# Designing a minibinder for an Arachnia propionica DUF4406 protein

The target is a DUF4406 domain-containing protein from Arachnia propionica, possibly a single domain of it.

Target sequence: MPGRGGGAVSAPILYIAGPITGIKNHGRRFERAAMELATAGCNTLNPARNLPKANPGLTSGLVSRMFPTWHDWMRAGLAQLIEADGVALLPGWEDSEGASWERRIAEEVLAIPALPIVDWVRLGGRLPEPSEGVRQ

Starting minibinder: SLYKRLKARGFSPREILSLIVDGSDKADAALNNEENAEIAAIRANATDDDDAERQIAAVRARYDRKFERVFRRFVRLLSAIFE

The two are predicted to dock like this:
Amino acid sequence: MPGRGGGAVSAPILYIAGPITGIKNHGRRFERAAMELATAGCNTLNPARNLPKANPGLTSGLVSRMFPTWHDWMRAGLAQLIEADGVALLPGWEDSEGASWERRIAEEVLAIPALPIVDWVRLGGRLPEPSEGVRQ
Amino acid sequence: SLYKRLKARGFSPREILSLIVDGSDKADAALNNEENAEIAAIRANATDDDDAERQIAAVRARYDRKFERVFRRFVRLLSAIFE
Repeated sequence: MPGRGGGAVSAPILYIAGPITGIKNHGRRFERAAMELATAGCNTLNPARNLPKANPGLTSGLVSRMFPTWHDWMRAGLAQLIEADGVALLPGWEDSEGASWERRIAEEVLAIPALPIVDWVRLGGRLPEPSEGVRQ
Repeated sequence: SLYKRLKARGFSPREILSLIVDGSDKADAALNNEENAEIAAIRANATDDDDAERQIAAVRARYDRKFERVFRRFVRLLSAIFE
């Protein structure tokens, strides 16, 4: 299997996509995935670590806006996805509206691979060849 | 669509997505600032804490709908990429 382009190669930066809204332990799931990918030789962008912030100008307004909405998560996540070399899909991503959007943007707009965690681990820090990473 | 028009003008996919994200972020921040200013004015003029609380709740409900419109525009801009 050829590696990345011919020269010194840095590890791919993988955006982790999966369910956040309504998942009590989502941070733990994302962190576990990040560790598994790192062990396999990848760098990660973990959207579960984003802390979208309310404007801190007024205390009463701050309290009502301290918890991120789906919109807040999606905006912060897309900003990270733009910088990624690929997307690592957590189990259950098919049922997540946000992850499904992120997969589609990655593949159809950014032209970067979106693969399950297990496939990235198998690649061991390489990016897939075009035929290897193609989705239907 | 906005995506196709900007692409024809030479913007990269990454640049276009960044513009969509930034535009939504700025719109959200503007609404947050407006809401905070209205709430601050209510508190500054308050003579009855219960009445002030009721007025603040009404402001928050109104701005929730405005935030929803910003969100719907964001989704619409993203969806249009695939048309």

Every structure and binding outcome here comes from computer prediction, not from an experiment.

## The target's loops and R75

Is the N36L+F67Q variant a poorer binder than the starting design? No, it is predicted to be about equivalent. On binder helix 2, N36 only grazes target L58, while leucine settles against it. On helix 3, F67 lies against target R65, and glutamine trades that contact for a hydrogen bond to target N55, which binder N32 also reaches. The gains and losses may offset each other, and the starting design remains the current lead.

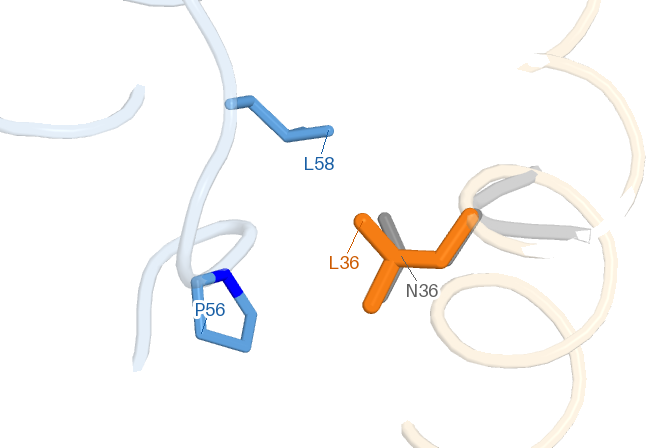
N36L near target P56 and L58, with the old binder laid onto the new pose, the old side chain in gray, the new one in orange and target residues in blue. Here and below, any dashes link polar atoms that lie close in one sampled model; a bond that most other predictions lack is treated as absent in the text.

Does R43N affect how the binder holds the target? It doesn't appear to in the prediction. R43, on helix 2, just brushes target S60, and the shorter asparagine makes no lasting contact. There was probably little to lose, and the mutation is not kept.

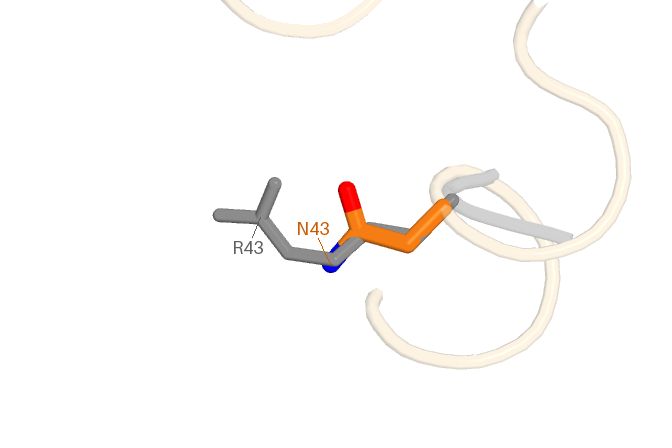
R43N, with the old binder laid onto the new pose and no target residue close enough to draw.

Would you expect S24W to loosen the binder's hold? The predicted hold is essentially unchanged. S24, on helix 2, hydrogen bonds to target H71 and rests against target R75. Tryptophan keeps only the R75 contact, and the pose shifts. Binder V21 now reaches target A79 and I82, and binder E68 bonds to H71, but binder Y3, R60 and F74 each lose a contact. The interface seems to absorb the large ring by rearranging, and the lead stays the same.

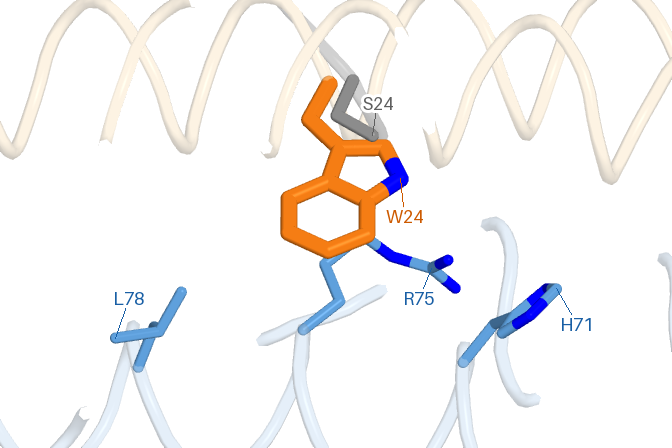
S24W with target H71, R75 and L78.

## The nonpolar face and its polar border

Is binding lost with L17F+L78A? Yes, predicted binding falls sharply, and no reliable pose emerges. In the lead, L17 on helix 2 nestles among target I82, I105, V109 and L110, while binder L78 on helix 3 meets the target's own L78 and W101. Phenylalanine may crowd the first patch and alanine may leave a hollow at the second, but this variant cannot separate the two effects. Both leucines stay.

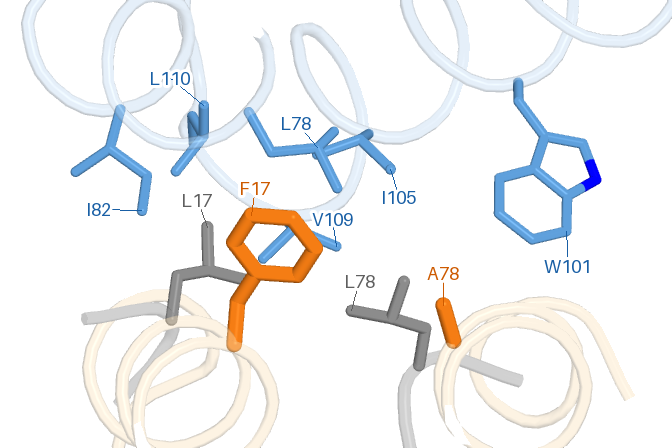
L17F+L78A with target L78, I82, W101, I105, V109 and L110.

Is the interaction likely to be reinforced by F67L? No, it is predicted to stay much as it is. Leucine gives up the ring's contact with target R65 and finds no steady replacement, and binder R60 loses its hydrogen bond to the backbone of target S60. Together with the earlier glutamine variant, this suggests that the aromatic ring is dispensable. With nothing gained, the lead keeps F67.

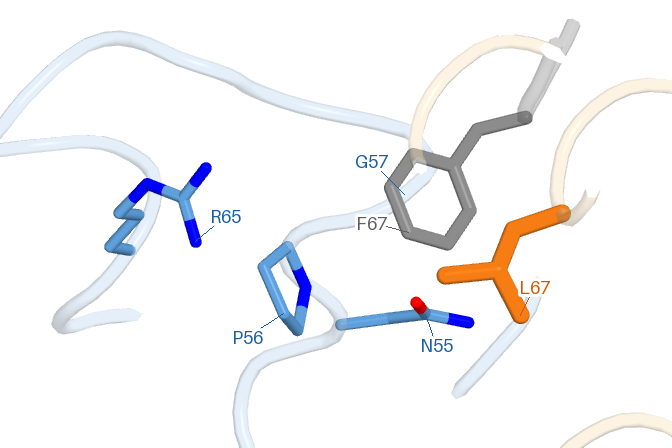
F67L with target N55, P56, G57 and R65.

Does the D25S variant retain, exceed or fall short of the current lead's binding? It retains it, according to the model. D25, on helix 2, forms a salt bridge with target R75, and serine offers a hydrogen bond instead. The bond from binder R60 to target S60 disappears again. Binder D28 also pairs with R75 in the lead, which may make the charge at 25 expendable. The mutation is not adopted.

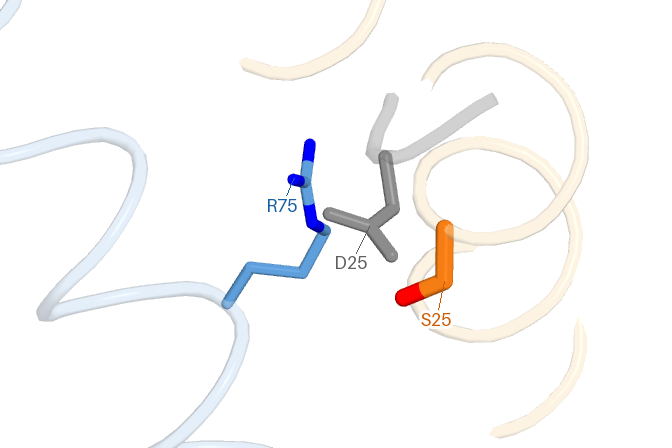
D25S with target R75.

Is the S24N variant a poorer binder than the current lead? Yes, it is predicted to be poorer. Asparagine loses serine's hydrogen bond to target H71 and hardly reaches R75, and the bond from binder R60 to target S60 goes too. S24W gave up both hydrogen bonds at no apparent cost, so the fading contact with R75 is a likelier contributor. Serine stays.

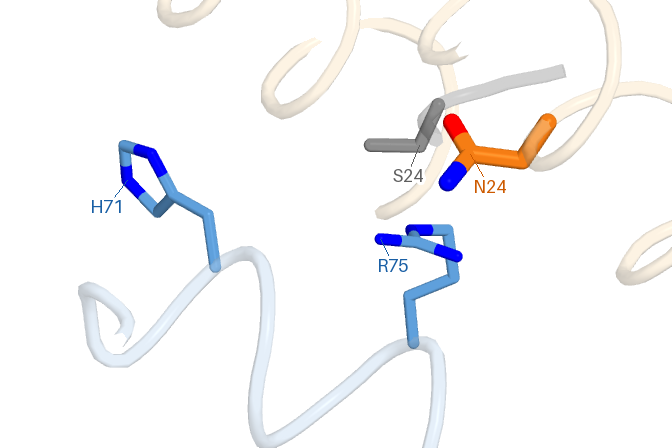
S24N with target H71 and R75.

## Around the target's tryptophans, L78 and I82

Does V75L affect binding? It seems to: predicted binding improves. Binder V75, on helix 3, sits at the limit of contact with target W70 and W101. Leucine is one carbon longer and lies properly against W70, plausibly closing a gap beside a broad nonpolar ring. The gain comes despite another loss of the bond from binder R60 to target S60. This variant becomes the current lead.

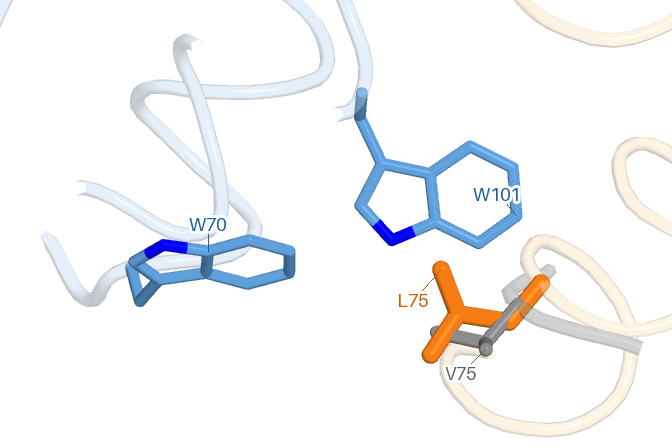
V75L with target W70 and W101.

Would you expect R14M to loosen the hold? Yes, the predicted hold loosens drastically, leaving no trustworthy pose. R14, on helix 2, does two jobs in the starting design: it lies against target I82 and L110, and it hydrogen bonds to the backbone of I82 and A84. These residues sit where a target helix ends, and exposed carbonyls at such ends suit a positively charged donor. Methionine is long and greasy but cannot supply those bonds, which probably explains the drop. R14 is retained.

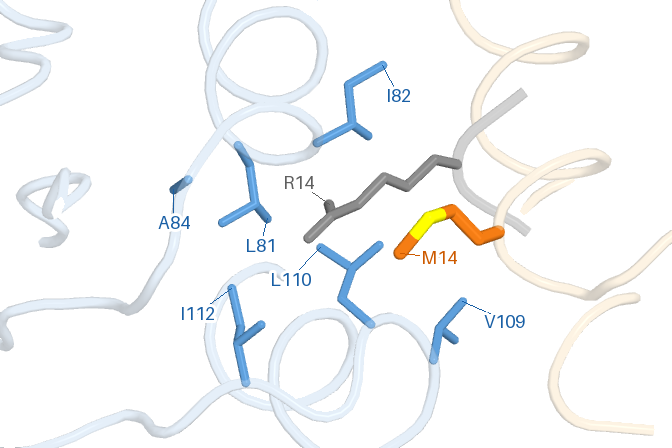
R14M with target L81, I82, A84, V109, L110 and I112.

Is binding lost with L78F? Yes, it is predicted to decline steeply, and the model cannot place the binder with confidence. Binder L78 fits against target L78 and W101. Phenylalanine is also hydrophobic, so the likely problem is shape: a flat, rigid ring may not fit where a branched chain does. The lead is unchanged.

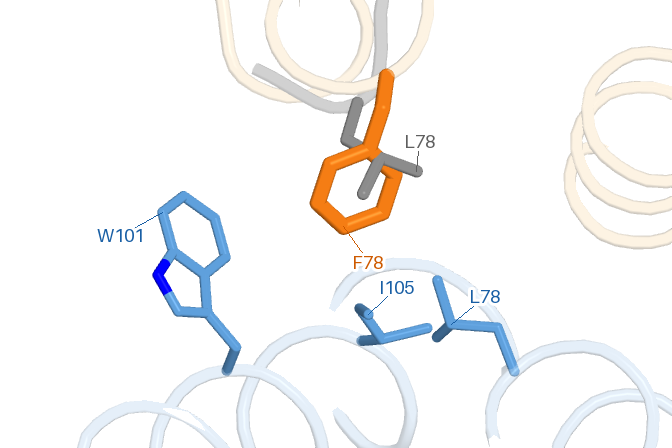
Binder L78F with target L78, W101 and I105.

Is the interaction likely to be reinforced by V21F? No, it is likely to be badly undermined, with no convincing pose predicted. Binder V21, on helix 2, touches target L78. If the two helices approach closely here, a phenyl ring would hold them apart. Valine stays.

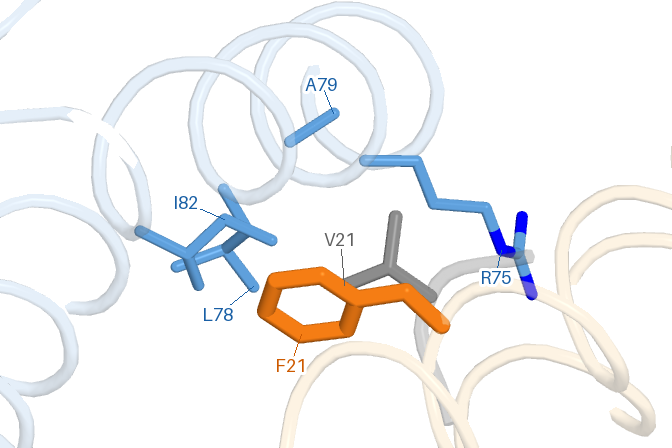
V21F with target R75, L78, A79 and I82.

Does the L78W variant retain, exceed or fall short of the lead's binding? It falls far short in the prediction. Tryptophan still touches target L78, but exchanges W101 for I105. Binder S24 gains a hydrogen bond to target R75, while binder V21 leaves target L78, binder L75 leaves W70, and binder R60 loses a backbone hydrogen bond with R65. The bulky ring appears to disturb the packing around it. No tested replacement has matched leucine here, and it remains in the lead.

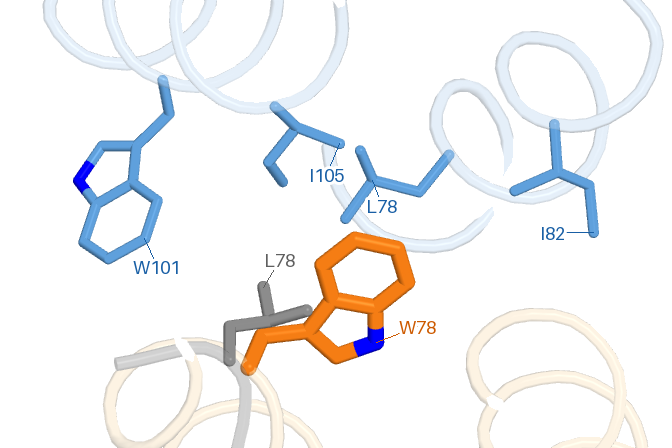
Binder L78W with target L78, I82, W101 and I105.

## The target's R75, V109 and R65

Is the F71D variant a poorer binder than the current lead? No, it is predicted to be a better one. F71, on helix 3, rests on target W70 and H71. Aspartate gives up W70, keeps H71 and adds a salt bridge to target R75. Binder V21 and S24 also make new contacts with R75, the first by packing and the second by a hydrogen bond. A position that looks hydrophobic seems better used to pair with the nearby positive charge. F71D joins V75L in the new lead.

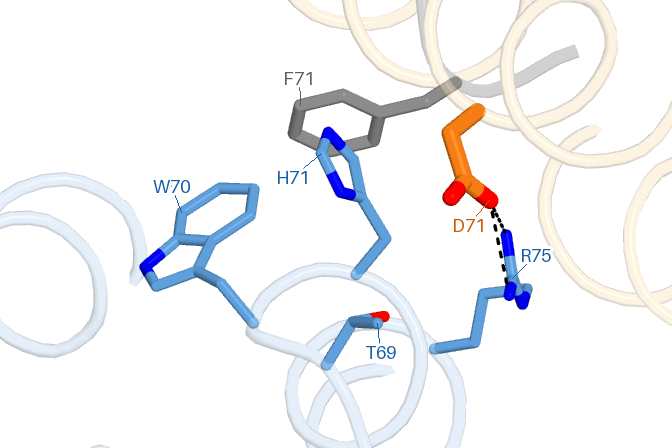
F71D with target T69, W70, H71 and R75.

Does V21D affect binding? It seems to: predicted binding weakens greatly, and no dependable pose remains. Binder V21 now lies against both R75 and L78 of the target. Although the arginine is close, aspartate would probably have to bury its charge beside the leucine, giving up favorable contact with water. With the V21F result, this points to a site that needs a compact nonpolar residue, so valine is kept.

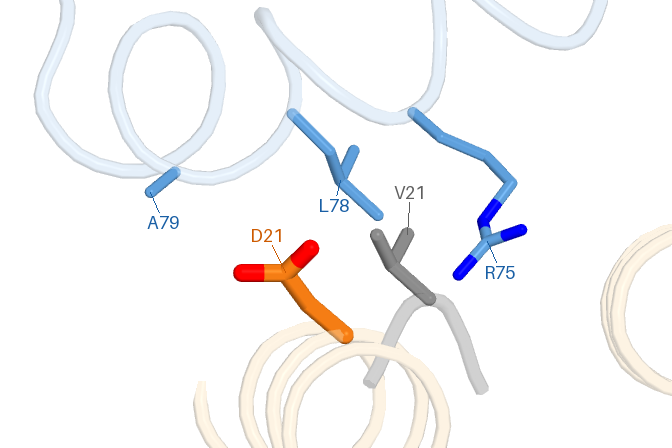
V21D with target R75, L78 and A79.

Would you expect S18A+I81M to loosen the hold? No, the pair is predicted to tighten it. On helix 2, serine and alanine at 18 both only skim target I82. On helix 3, I81 scarcely reaches target V109, whereas the longer, flexible methionine lies against it. Binder V21 gains target A79, while binder Y3 loses V109 and binder L17 loses I105 and V109. Methionine's reach may help, as may alanine's preference for helices, but neither mutation is tested alone. Both are carried into the lead.

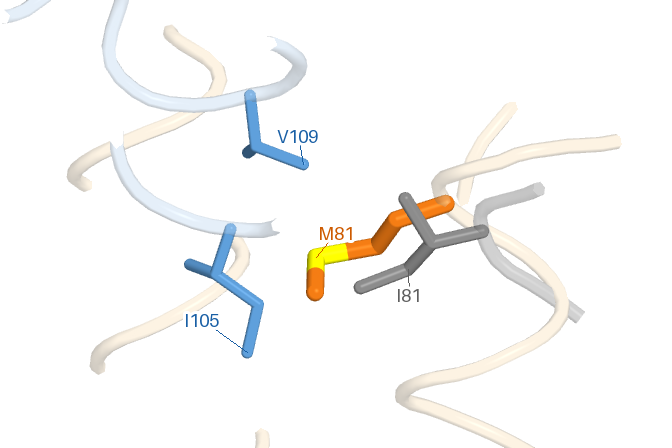
I81M with target I105 and V109.

Is binding lost with S24P+E35Q? Yes, the model predicts a large decline. Both positions are on helix 2. Proline still touches target R75 but cannot make serine's hydrogen bond to it, and it tends to distort a helix. E35 hydrogen bonds to target S64 and forms a salt bridge with R65, while neutral glutamine keeps only a faint touch on S64. Binder V21, D28 and R60 also lose contacts, although binder L17 regains target I105 and binder D25 pairs with R75. Either mutation, or both, could be responsible, and neither is kept.

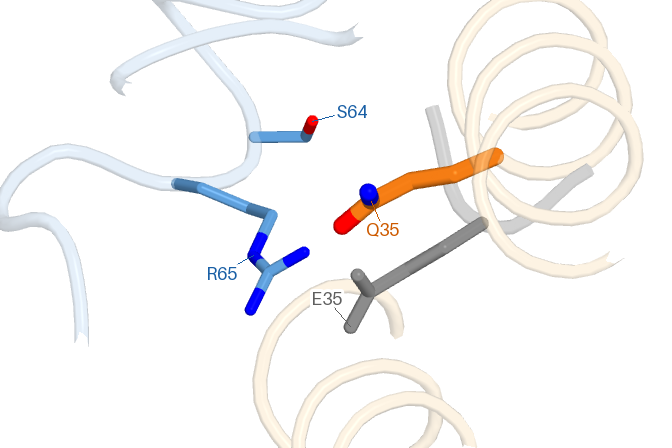
E35Q with target S64 and R65.

## What this target wants from a binder

The best design carries S18A, F71D, V75L and I81M. Its predicted binding is far better than that of the starting design, and its interface is modelled with confidence.

Final minibinder: SLYKRLKARGFSPREILALIVDGSDKADAALNNEENAEIAAIRANATDDDDAERQIAAVRARYDRKFERVDRRFLRLLSAMFE

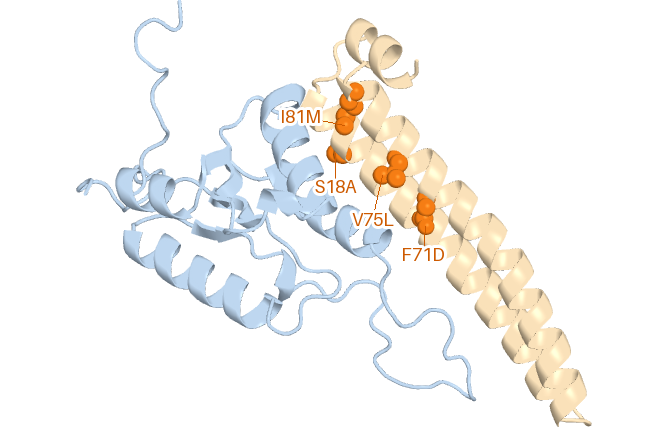
The final complex, with the target in pale blue, the binder in pale orange and side chains that differ from the start as orange spheres.

The predictions favor a closely fitted nonpolar core built from binder helices 2 and 3. Binder V21 should stay compact against target R75, L78 and A79, and binder 78 suits leucine against target L78 and W101. Binder L17 covers target I82 and L110. Binder F74 and F82 extend the core, the first over target M74, R75 and L78 and the second from W101 to V109, though neither was varied. Extra reach seems useful where contact is marginal, as with leucine at binder 75 beside the target's tryptophans, and perhaps methionine at 81 beside V109.

Around that core, the predictions favor polar partners for the target's backbone and charges. Binder R14 bonds to the backbone of target I82, while binder D71, D28 and S24 surround target R75. Binder E35 and D64 pair with target R65, although their individual worth is untested. Binder positions 25, 36, 43 and 67 tolerated the changes tried.

The changes to avoid, by these predictions, are aromatic rings at binder 21 or 78, a negative charge at 21, methionine in place of R14 and asparagine at 24, along with the combinations L17F+L78A and S24P+E35Q.